Mutational analysis of a nanobody designed against an MliC family protein

The target was an MliC family protein from an unclassified Synechococcus.

Target sequence: MAASLKGRIPLTEAAPLRVELREQAHYRCRGGGEVRASYYSLNDDSLAFVRLILPGGSRQTLPNIVSGSGARYSDDASMVWWVKGDGAFAQTRGSDGSWETSLEDCRLKRP

Starting nanobody, numbered sequentially along the chain: EVQLVESGGGVVQPGGSLRLSCAASGSLSSIDIVAWYRQAPGKQRELVALIVSRGGPASADSVKGRFTISRVNAKDTVYLQMNSLRPEDTALYYCYMFDVTTDSWPDYWGQGTLVTVSS

Computed backbone of the complex, before any changes:
Amino acid sequence: MAASLKGRIPLTEAAPLRVELREQAHYRCRGGGEVRASYYSLNDDSLAFVRLILPGGSRQTLPNIVSGSGARYSDDASMVWWVKGDGAFAQTRGSDGSWETSLEDCRLKRP
Amino acid sequence: EVQLVESGGGVVQPGGSLRLSCAASGSLSSIDIVAWYRQAPGKQRELVALIVSRGGPASADSVKGRFTISRVNAKDTVYLQMNSLRPEDTALYYCYMFDVTTDSWPDYWGQGTLVTVSS
């Protein structure tokens, strides 16, 4: 009994825009560091982003950006979080302006 | 205690423009999501537009192409530029900011600024 929305929201009325939590994930990276990620999107799918808790407790919020494969999240200034399947890695901006891997081989932990 | 102060509301004719602003009365060193909501009489509060971190803005379909959210990071100030205003945009507009430094999703709401679009 999956409810069709045909009788609840008229086709001429858009649903109010809202931020939805889509998934929470916990990763363990090479070297033992752990990342907790909460993945969000707007209900019309026009924007997605992730909130991260990194090893050491620091926090980042990164919007989704276009990628050729997987899901890439970045502010294009300080950090990239890149997810493909059960794996992920992070890059940060080095002092010389180049991207450097800061967390590698992060694997999704099972509950 | 942090309070948000919205300003820039007023009465405007259809097709007109307004620029709303939102400033924090305290220090918000780690705000990573900023948004505008609105509430028209008899309706639920709805998200109008937001910016996540340094990302580009996103907005509701009803205001796309007409409203633009922006943020001036150095001043902890958020703006909503409202163009081509319509009577259905009449509402109390609220600023919203998320603080990334806590373990939860604390809310900071402004008091609202009234926008009336009428002939």
């Amino acid at each position: 009994m999956a409810a069709s929305l045909k009788g609840r929201i008229p086709l001429t009325e858009a649903a109010p825009l809202r931020v939805e939590l889509r998934e929470q994930a916990h990763y363990r990276c090479r070297g033992g560091g752990e990342v907790r990620a909460s993945y969000y999107s707007l209900n019309d799918d026009s924007l997605a982003f992730v909130r991260l808790i990194l090893p050491g407790g620091s926090r980042q919020t990164l919007p989704n950006i276009v990628s050729g494969s997987g899901a890439r999240y970045s502010d294009d200034a300080s950090m990239v979080w890149w997810v493909k399947g059960d794996g992920a890695f992070a890059q940060t901006r080095g002092s010389d302006g180049s991207w450097e891997t800061s967390l590698e081989d992060c694997r999704l932990k099972r509950p | 205690e942090v309070q948000l102060v919205e300003s820039g509301g007023g009465v405007v004719q259809p097709g007109g423009s307004l620029r709303l602003s939102c400033a924090a009365s305290g220090s918000l060193s780690s705000i990573d999501i900023v948004a505008w909501y609105r509430q028209a009489p008899g309706k639920q509060r709805e998200l109008v537009a937001l910016i996540v971190s340094r990302g580009g803005p996103a907005s509701a379909d009803s205001v796309k192409g007409r409203f633009t959210i922006s943020r001036v990071n150095a001043k902890d100030t958020v703006y909503l530029q409202m163009n081509s205003l319509r009577p259905e945009d009449t509402a109390l507009y609220y600023c919203y900011m998320f603080d990334v430094t806590t373990d939860s999703w604390p809310d900071y709401w402004g008091q609202g600024t009234l926008v009336t679009v009428s002939s």

All structures and binding changes came from computational predictions of each variant's interface, and none was measured.

In round 1, binder Phe98 to Glu in CDR3 was expected to enhance affinity greatly. The phenylalanine had no consistent partner, whereas the glutamate lay just within reach of target Arg51, whose positive charge probably suited it. The binder also shifted: its Asp103 gained a backbone hydrogen bond to target Arg59, and its Trp105 traded contact with target Tyr40 for Leu52. Some of the benefit may have come from this repositioning. The variant became the baseline.

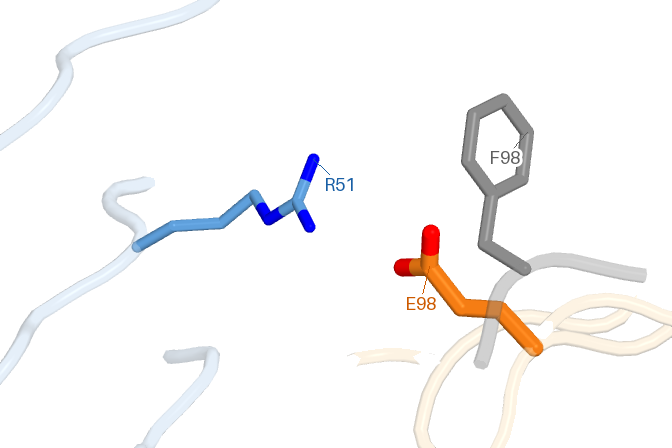
Binder Phe98 to Glu beside target Arg51, with the old side chain in gray, the new one in orange and the target residue in blue. The close-ups each come from a single predicted structure, whose polar contacts are dashed; the description keeps to bonds found in a majority of the models.

Round 2 combined Thr102 to Ser with Trp105 to Thr in CDR3 and was expected to reduce affinity. Binder position 102 stayed peripheral. Trp105, however, had rested against target Arg51, Leu52, Ile53 and Arg59 and hydrogen-bonded to Thr61, and the much smaller threonine kept none of these contacts. That loss was the likelier cause, and the baseline was retained.

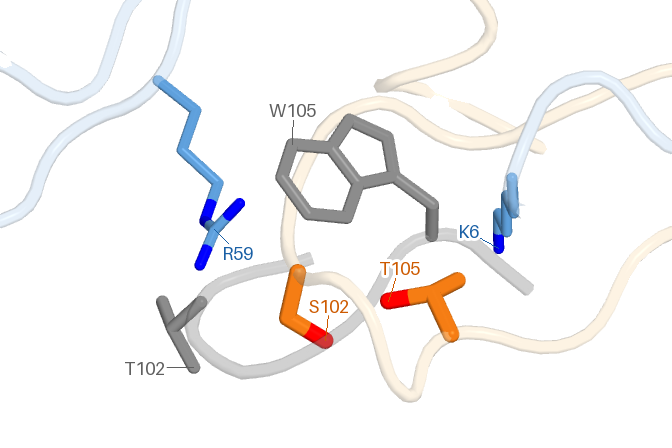
Trp105 to Thr and Thr102 to Ser near target Lys6 and Arg59, with the old binder overlaid on the new pose.

Thr101 to Val, in round 3, was expected to leave affinity about the same and was not adopted. Either side chain at this CDR3 position only grazed target Arg59, suggesting that the threonine hydroxyl contributed little.

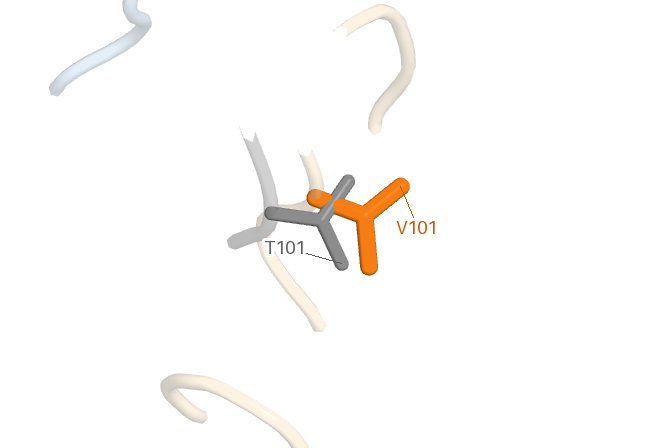
Binder Thr101 to Val, with no target residue near enough to draw.

In round 4, the neighboring mutation Val100 to Pro was expected to reduce affinity. Valine had packed against target Arg59, which proline scarcely reached, and binder Trp105 lost its contacts with target Leu52, Ile53 and Thr61. Proline's constrained backbone may have distorted the loop that presented the tryptophan. Valine was kept.

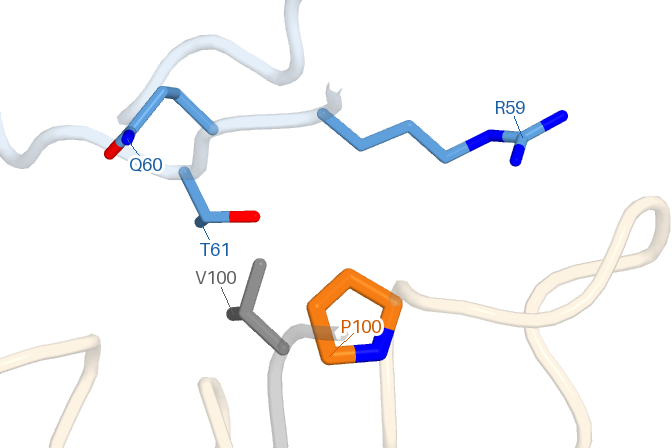
Val100 to Pro with target Arg59, Gln60 and Thr61.

Round 5 changed Ser59 to Asn in CDR2, with no appreciable effect on affinity expected. Both polar residues sat at the fringe of the interface, brushing target Leu17 and Asp44, and the baseline stood.

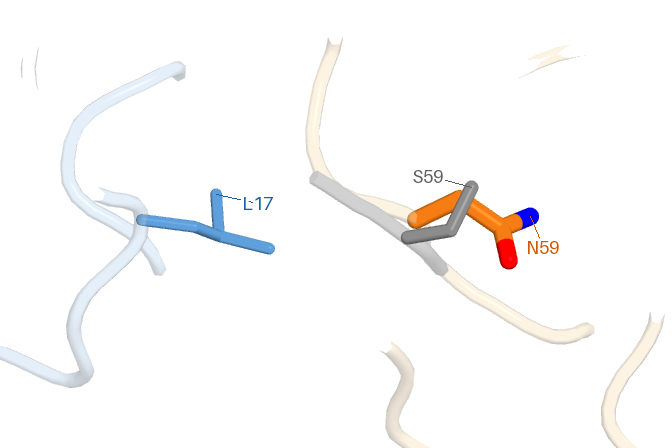
Ser59 to Asn beside target Leu17.

Thr102 to Gln and Asp103 to Glu, made together in round 6, were expected to enhance affinity. Binder Gln102 formed a backbone hydrogen bond to target Arg59, where threonine had made only glancing contact, and Glu103 preserved the backbone bond of the aspartate. The longer side chains may have helped CDR3 settle along this target strand, although neither could be credited alone. Both entered the baseline.

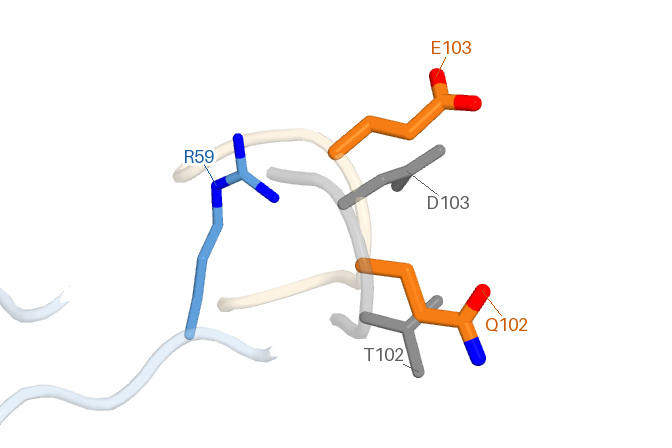
Thr102 to Gln and Asp103 to Glu alongside target Arg59.

In round 7, binder Trp105 to Arg was expected to reduce affinity sharply. Of the tryptophan's partners, arginine retained only target Arg51, placing like charges together. Binder Gln102 and Glu103 also lost their backbone bonds to target Arg59. Repulsion and removal of the broad aromatic ring probably both contributed, and the mutation was discarded.

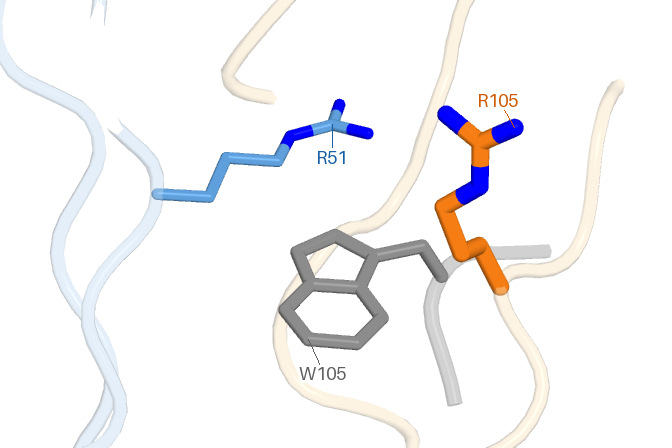
Trp105 to Arg near target Arg51, with the old binder overlaid on the new pose.

Round 8 paired Ser59 to Ala in CDR2 with Ser104 to Asp in CDR3, and a large reduction in affinity was expected. Alanine kept the faint contacts with target Leu17 and Asp44, while aspartate lost a marginal one with target Arg59. These local changes hardly explained the result. An indirect effect was possible, since binder Gln102 lost its backbone bond and Trp105 left target Leu52. Neither mutation was kept.

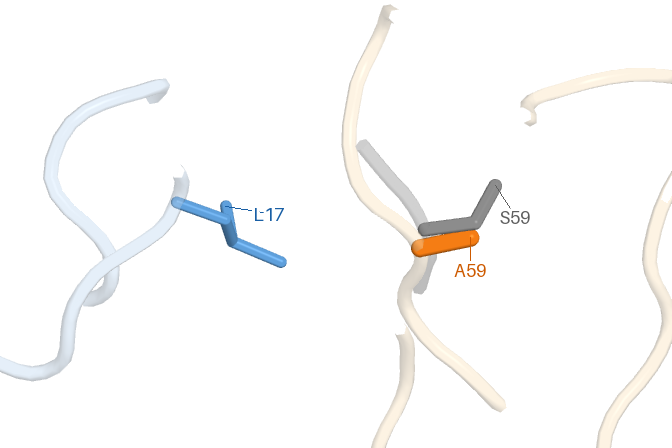
Ser59 to Ala beside target Leu17.

Gly55 to Asp in CDR2 and Glu98 to Asp in CDR3, in round 9, were expected to reduce affinity severely. In the baseline, binder Glu98 by then formed a salt bridge with target Arg51, and Gly55 lightly touched target Pro63. The variant could not be placed reliably and was dropped. A shorter acid might have reached Arg51 poorly, or CDR2 might have needed glycine's flexibility.

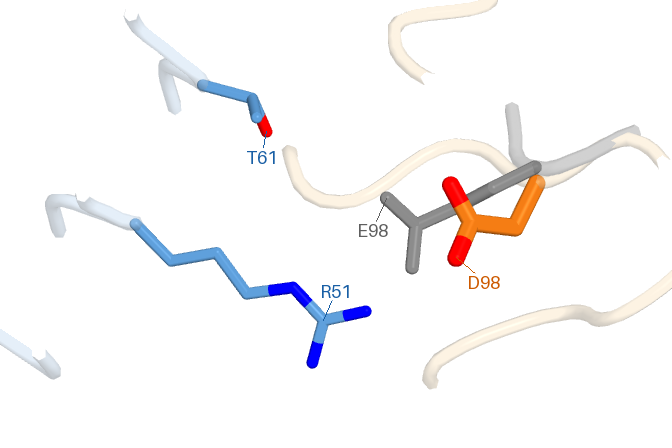
Glu98 to Asp with target Arg51 and Thr61, superimposed on the earlier pose.

Round 10 introduced binder Gly56 to Ile and Glu103 to Trp, a pair expected to reduce affinity. Isoleucine, like glycine, only skimmed target Leu47. Tryptophan lay against target Arg59, but the backbone bonds from binder positions 102 and 103 disappeared, suggesting that added packing was a poor substitute for them. The baseline was unchanged.

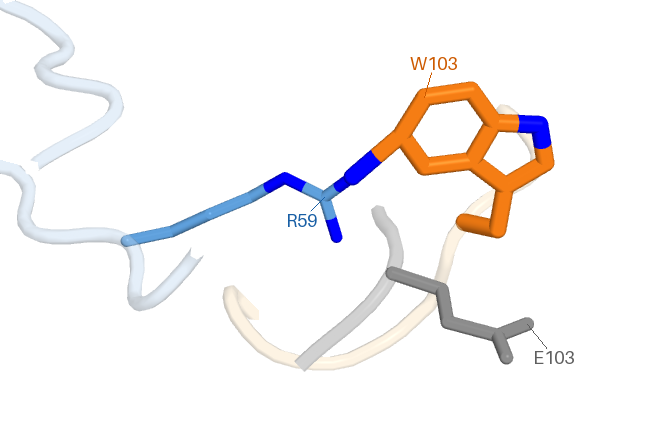
Glu103 to Trp beside target Arg59.

With Arg54 to Pro in CDR2 and Val100 to Thr in CDR3, round 11 was expected to reduce affinity markedly. The arginine had been loosely associated with target Asp75 and Asp76, and the valine had leaned on target Arg59. No dependable pose emerged, so strain from proline could not be distinguished from the loss of nonpolar packing. The pair was set aside.

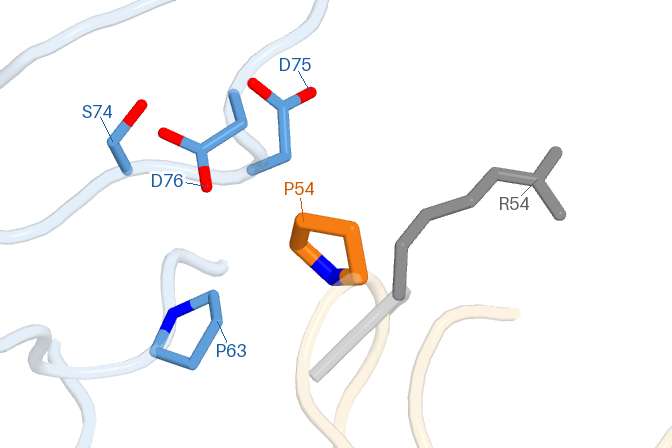
Arg54 to Pro with target Pro63, Ser74, Asp75 and Asp76, superimposed on the earlier pose.

In round 12, binder Ser53 to Arg and Glu98 to Asn were expected to reduce affinity. Arginine kept the serine's contact with target Pro63 and added a hydrogen bond to Gln60 and a salt bridge to Asp75. Neutral asparagine, however, replaced the salt bridge to target Arg51 with a hydrogen bond, and binder Trp105 lost several partners. The CDR3 losses apparently outweighed the CDR2 gains, and the variant was not retained.

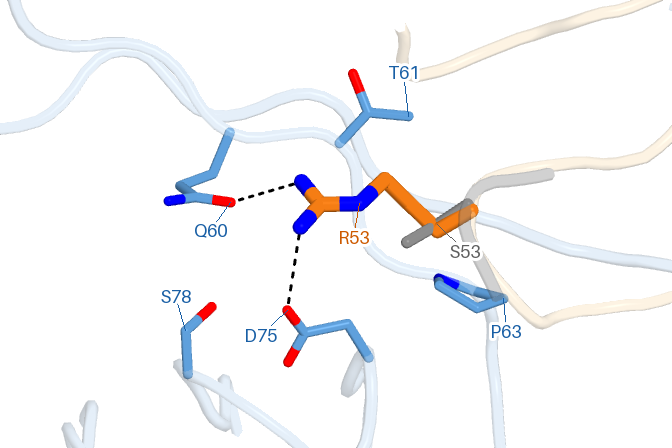
Ser53 to Arg among target Gln60, Thr61, Pro63, Asp75 and Ser78.

Asp32 to Ser in CDR1 and Ser53 to Lys in CDR2 followed in round 13 and were expected to enhance affinity. Binder Ser32 still contacted target Thr61, though without the aspartate's hydrogen bond. Lys53 kept the packing on target Pro63, formed a salt bridge with Asp75, and hydrogen-bonded to Gln60 and the Thr61 backbone. A long, positive side chain seemed to suit this site, here with binder Glu98 intact, although its effect was not isolated. Both mutations were carried forward.

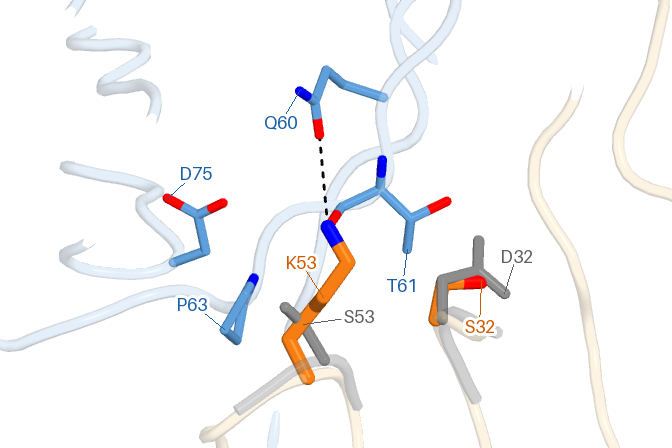
Ser53 to Lys and Asp32 to Ser with target Gln60, Thr61, Pro63 and Asp75.

Round 14, comprising binder Arg54 to Tyr and Glu98 to His, was expected to reduce affinity greatly. The binding mode became too uncertain to assign contacts. Histidine was unlikely to replace the salt bridge to target Arg51, and tyrosine removed a positive charge near target Asp75 and Asp76, so either could have been responsible. The baseline stood.

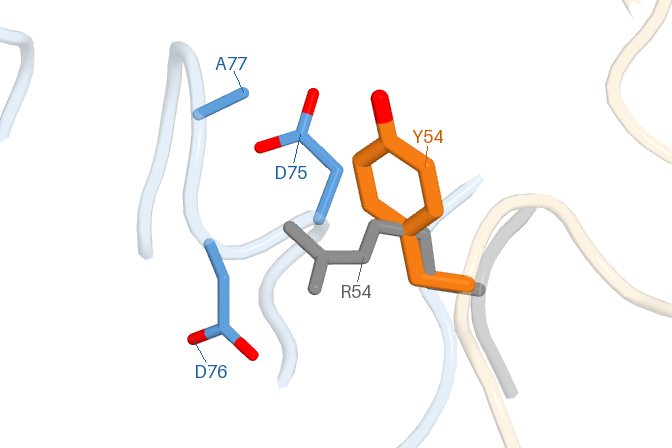
Arg54 to Tyr with target Asp75, Asp76 and Ala77, superimposed on the earlier pose.

For Val52 to Leu and Arg54 to Lys, made in CDR2 in round 15, a steep reduction in affinity was expected. Leucine met the same nonpolar target patch as valine, formed by Leu47, Phe49 and Pro63, and Lys54 made closer contact with target Asp75 than arginine had. Between them, binder Lys53 lost its hydrogen bonds and its packing on Pro63. These conservative mutations may thus have displaced their neighbor, and both were rejected.

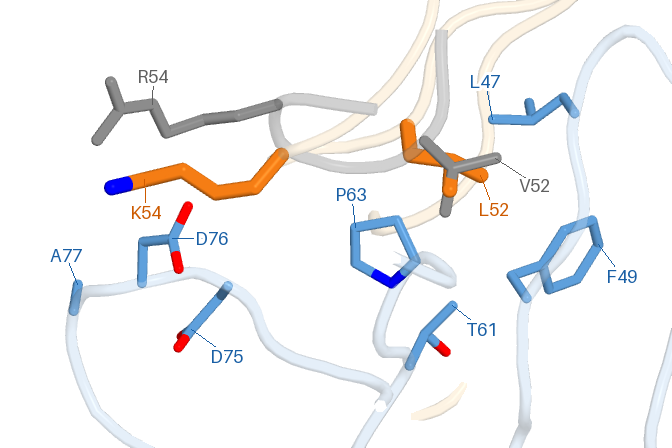
Val52 to Leu and Arg54 to Lys near target Leu47, Phe49, Pro63 and Asp75.

In round 16, binder Val52 to Pro with Gly55 to Leu was expected to reduce affinity strongly. Valine had occupied the nonpolar patch, with glycine at its rim. The variant had no trustworthy placement, leaving a stiffened or crowded CDR2 as conjecture. It was not pursued.

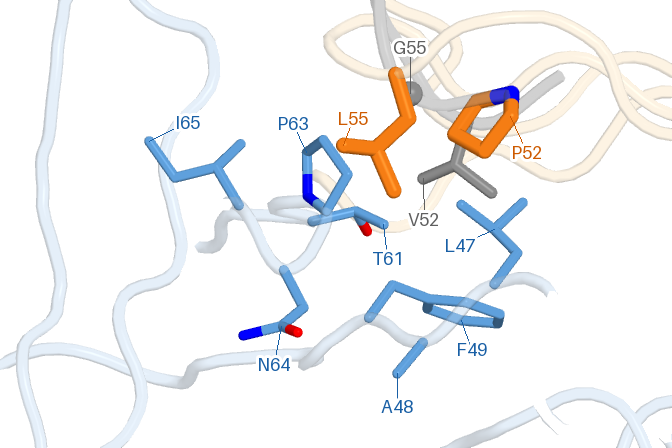
Val52 to Pro and Gly55 to Leu near target Leu47, Phe49 and Pro63, superimposed on the earlier pose.

Round 17 joined binder Val52 to Pro with Val100 to Pro and was also expected to reduce affinity greatly. The valines had served the nonpolar patch and target Arg59, respectively, and the new contacts could not be established. Proline at position 100 had been unfavorable alone, and another in CDR2 may have compounded the effect. Both valines stayed.

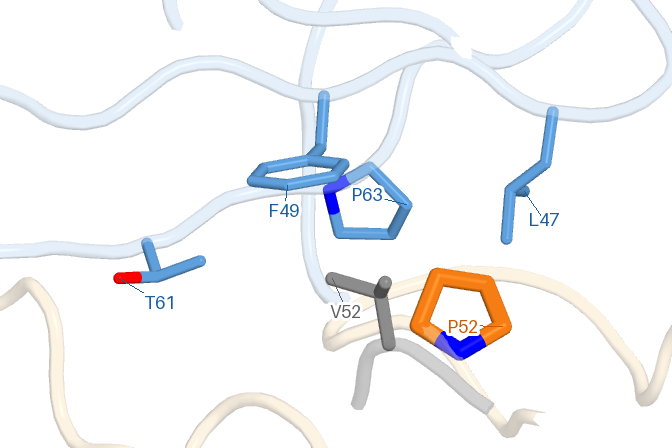
Val52 to Pro with target Leu47, Phe49, Thr61 and Pro63, superimposed on the earlier pose.

Binder Val52 to Ser and Lys53 to Glu, in round 18, were expected to reduce affinity severely. Without a credible pose, the explanation rested on chemistry: serine offered little to the nonpolar patch, and glutamate put a negative charge where lysine had paired with target Asp75. The baseline was kept.

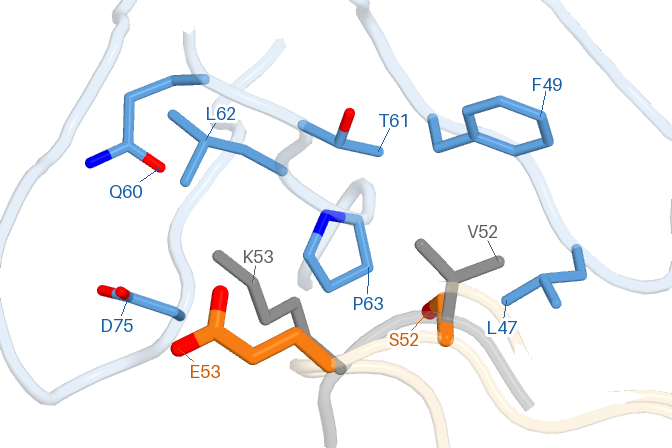
Lys53 to Glu and Val52 to Ser near target Phe49, Gln60, Pro63 and Asp75, superimposed on the earlier pose.

In round 19, binder Val52 to Ile and Trp105 to Glu were expected to reduce affinity sharply. Isoleucine preserved the valine's contacts. Glutamate formed a salt bridge with target Arg51 and still met Arg59, but gave up Leu52, Ile53 and Thr61, while binder Gln102 lost its backbone bond. Complementary charge seemingly could not replace the tryptophan's surface, and the pair was discarded.

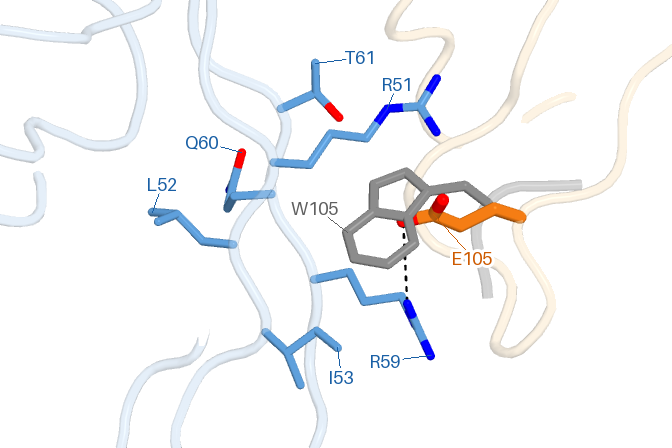
Trp105 to Glu among target Arg51, Leu52, Ile53, Arg59, Gln60 and Thr61.

The best design was the round 13 baseline, which carried Asp32 to Ser, Ser53 to Lys, Phe98 to Glu, Thr102 to Gln and Asp103 to Glu. Its interface was modelled with confidence, and its predicted affinity was far above that of the starting nanobody.

Final sequence: EVQLVESGGGVVQPGGSLRLSCAASGSLSSISIVAWYRQAPGKQRELVALIVKRGGPASADSVKGRFTISRVNAKDTVYLQMNSLRPEDTALYYCYMEDVTQESWPDYWGQGTLVTVSS

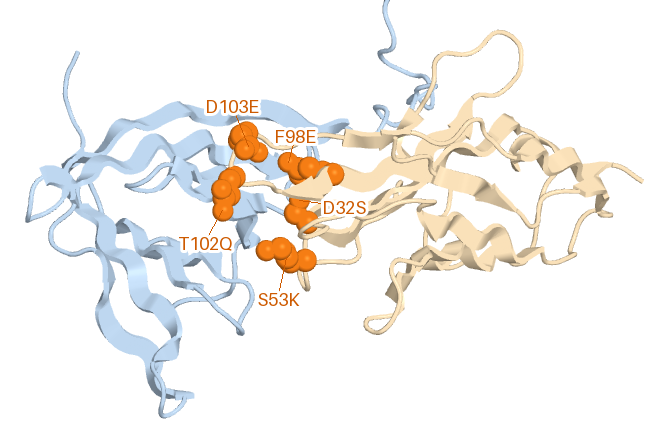
The whole final complex, with the target in pale blue, the binder in pale orange and side chains differing from the start as orange spheres.

Overall, the predictions favored a CDR3 that engaged target Arg51 and Arg59. This meant glutamate at binder position 98 to pair with Arg51, the only gain traced to a single mutation, and tryptophan at 105 to span the adjoining strand residues. Binder Val100 supplied packing against Arg59, and Gln102 and Glu103 supplied backbone hydrogen bonds. In CDR2, the predictions favored a compact valine at 52 against target Leu47, Phe49 and Pro63, and a lysine at 53 reaching target Gln60, Thr61 and Asp75.

Binder positions 59 and 101 tolerated the single mutations tried without benefit. The predictions disfavored every variant that replaced binder Val52, Glu98 or Trp105, put proline into these loops, or reversed the charge at 53, although most of that evidence came from paired mutations.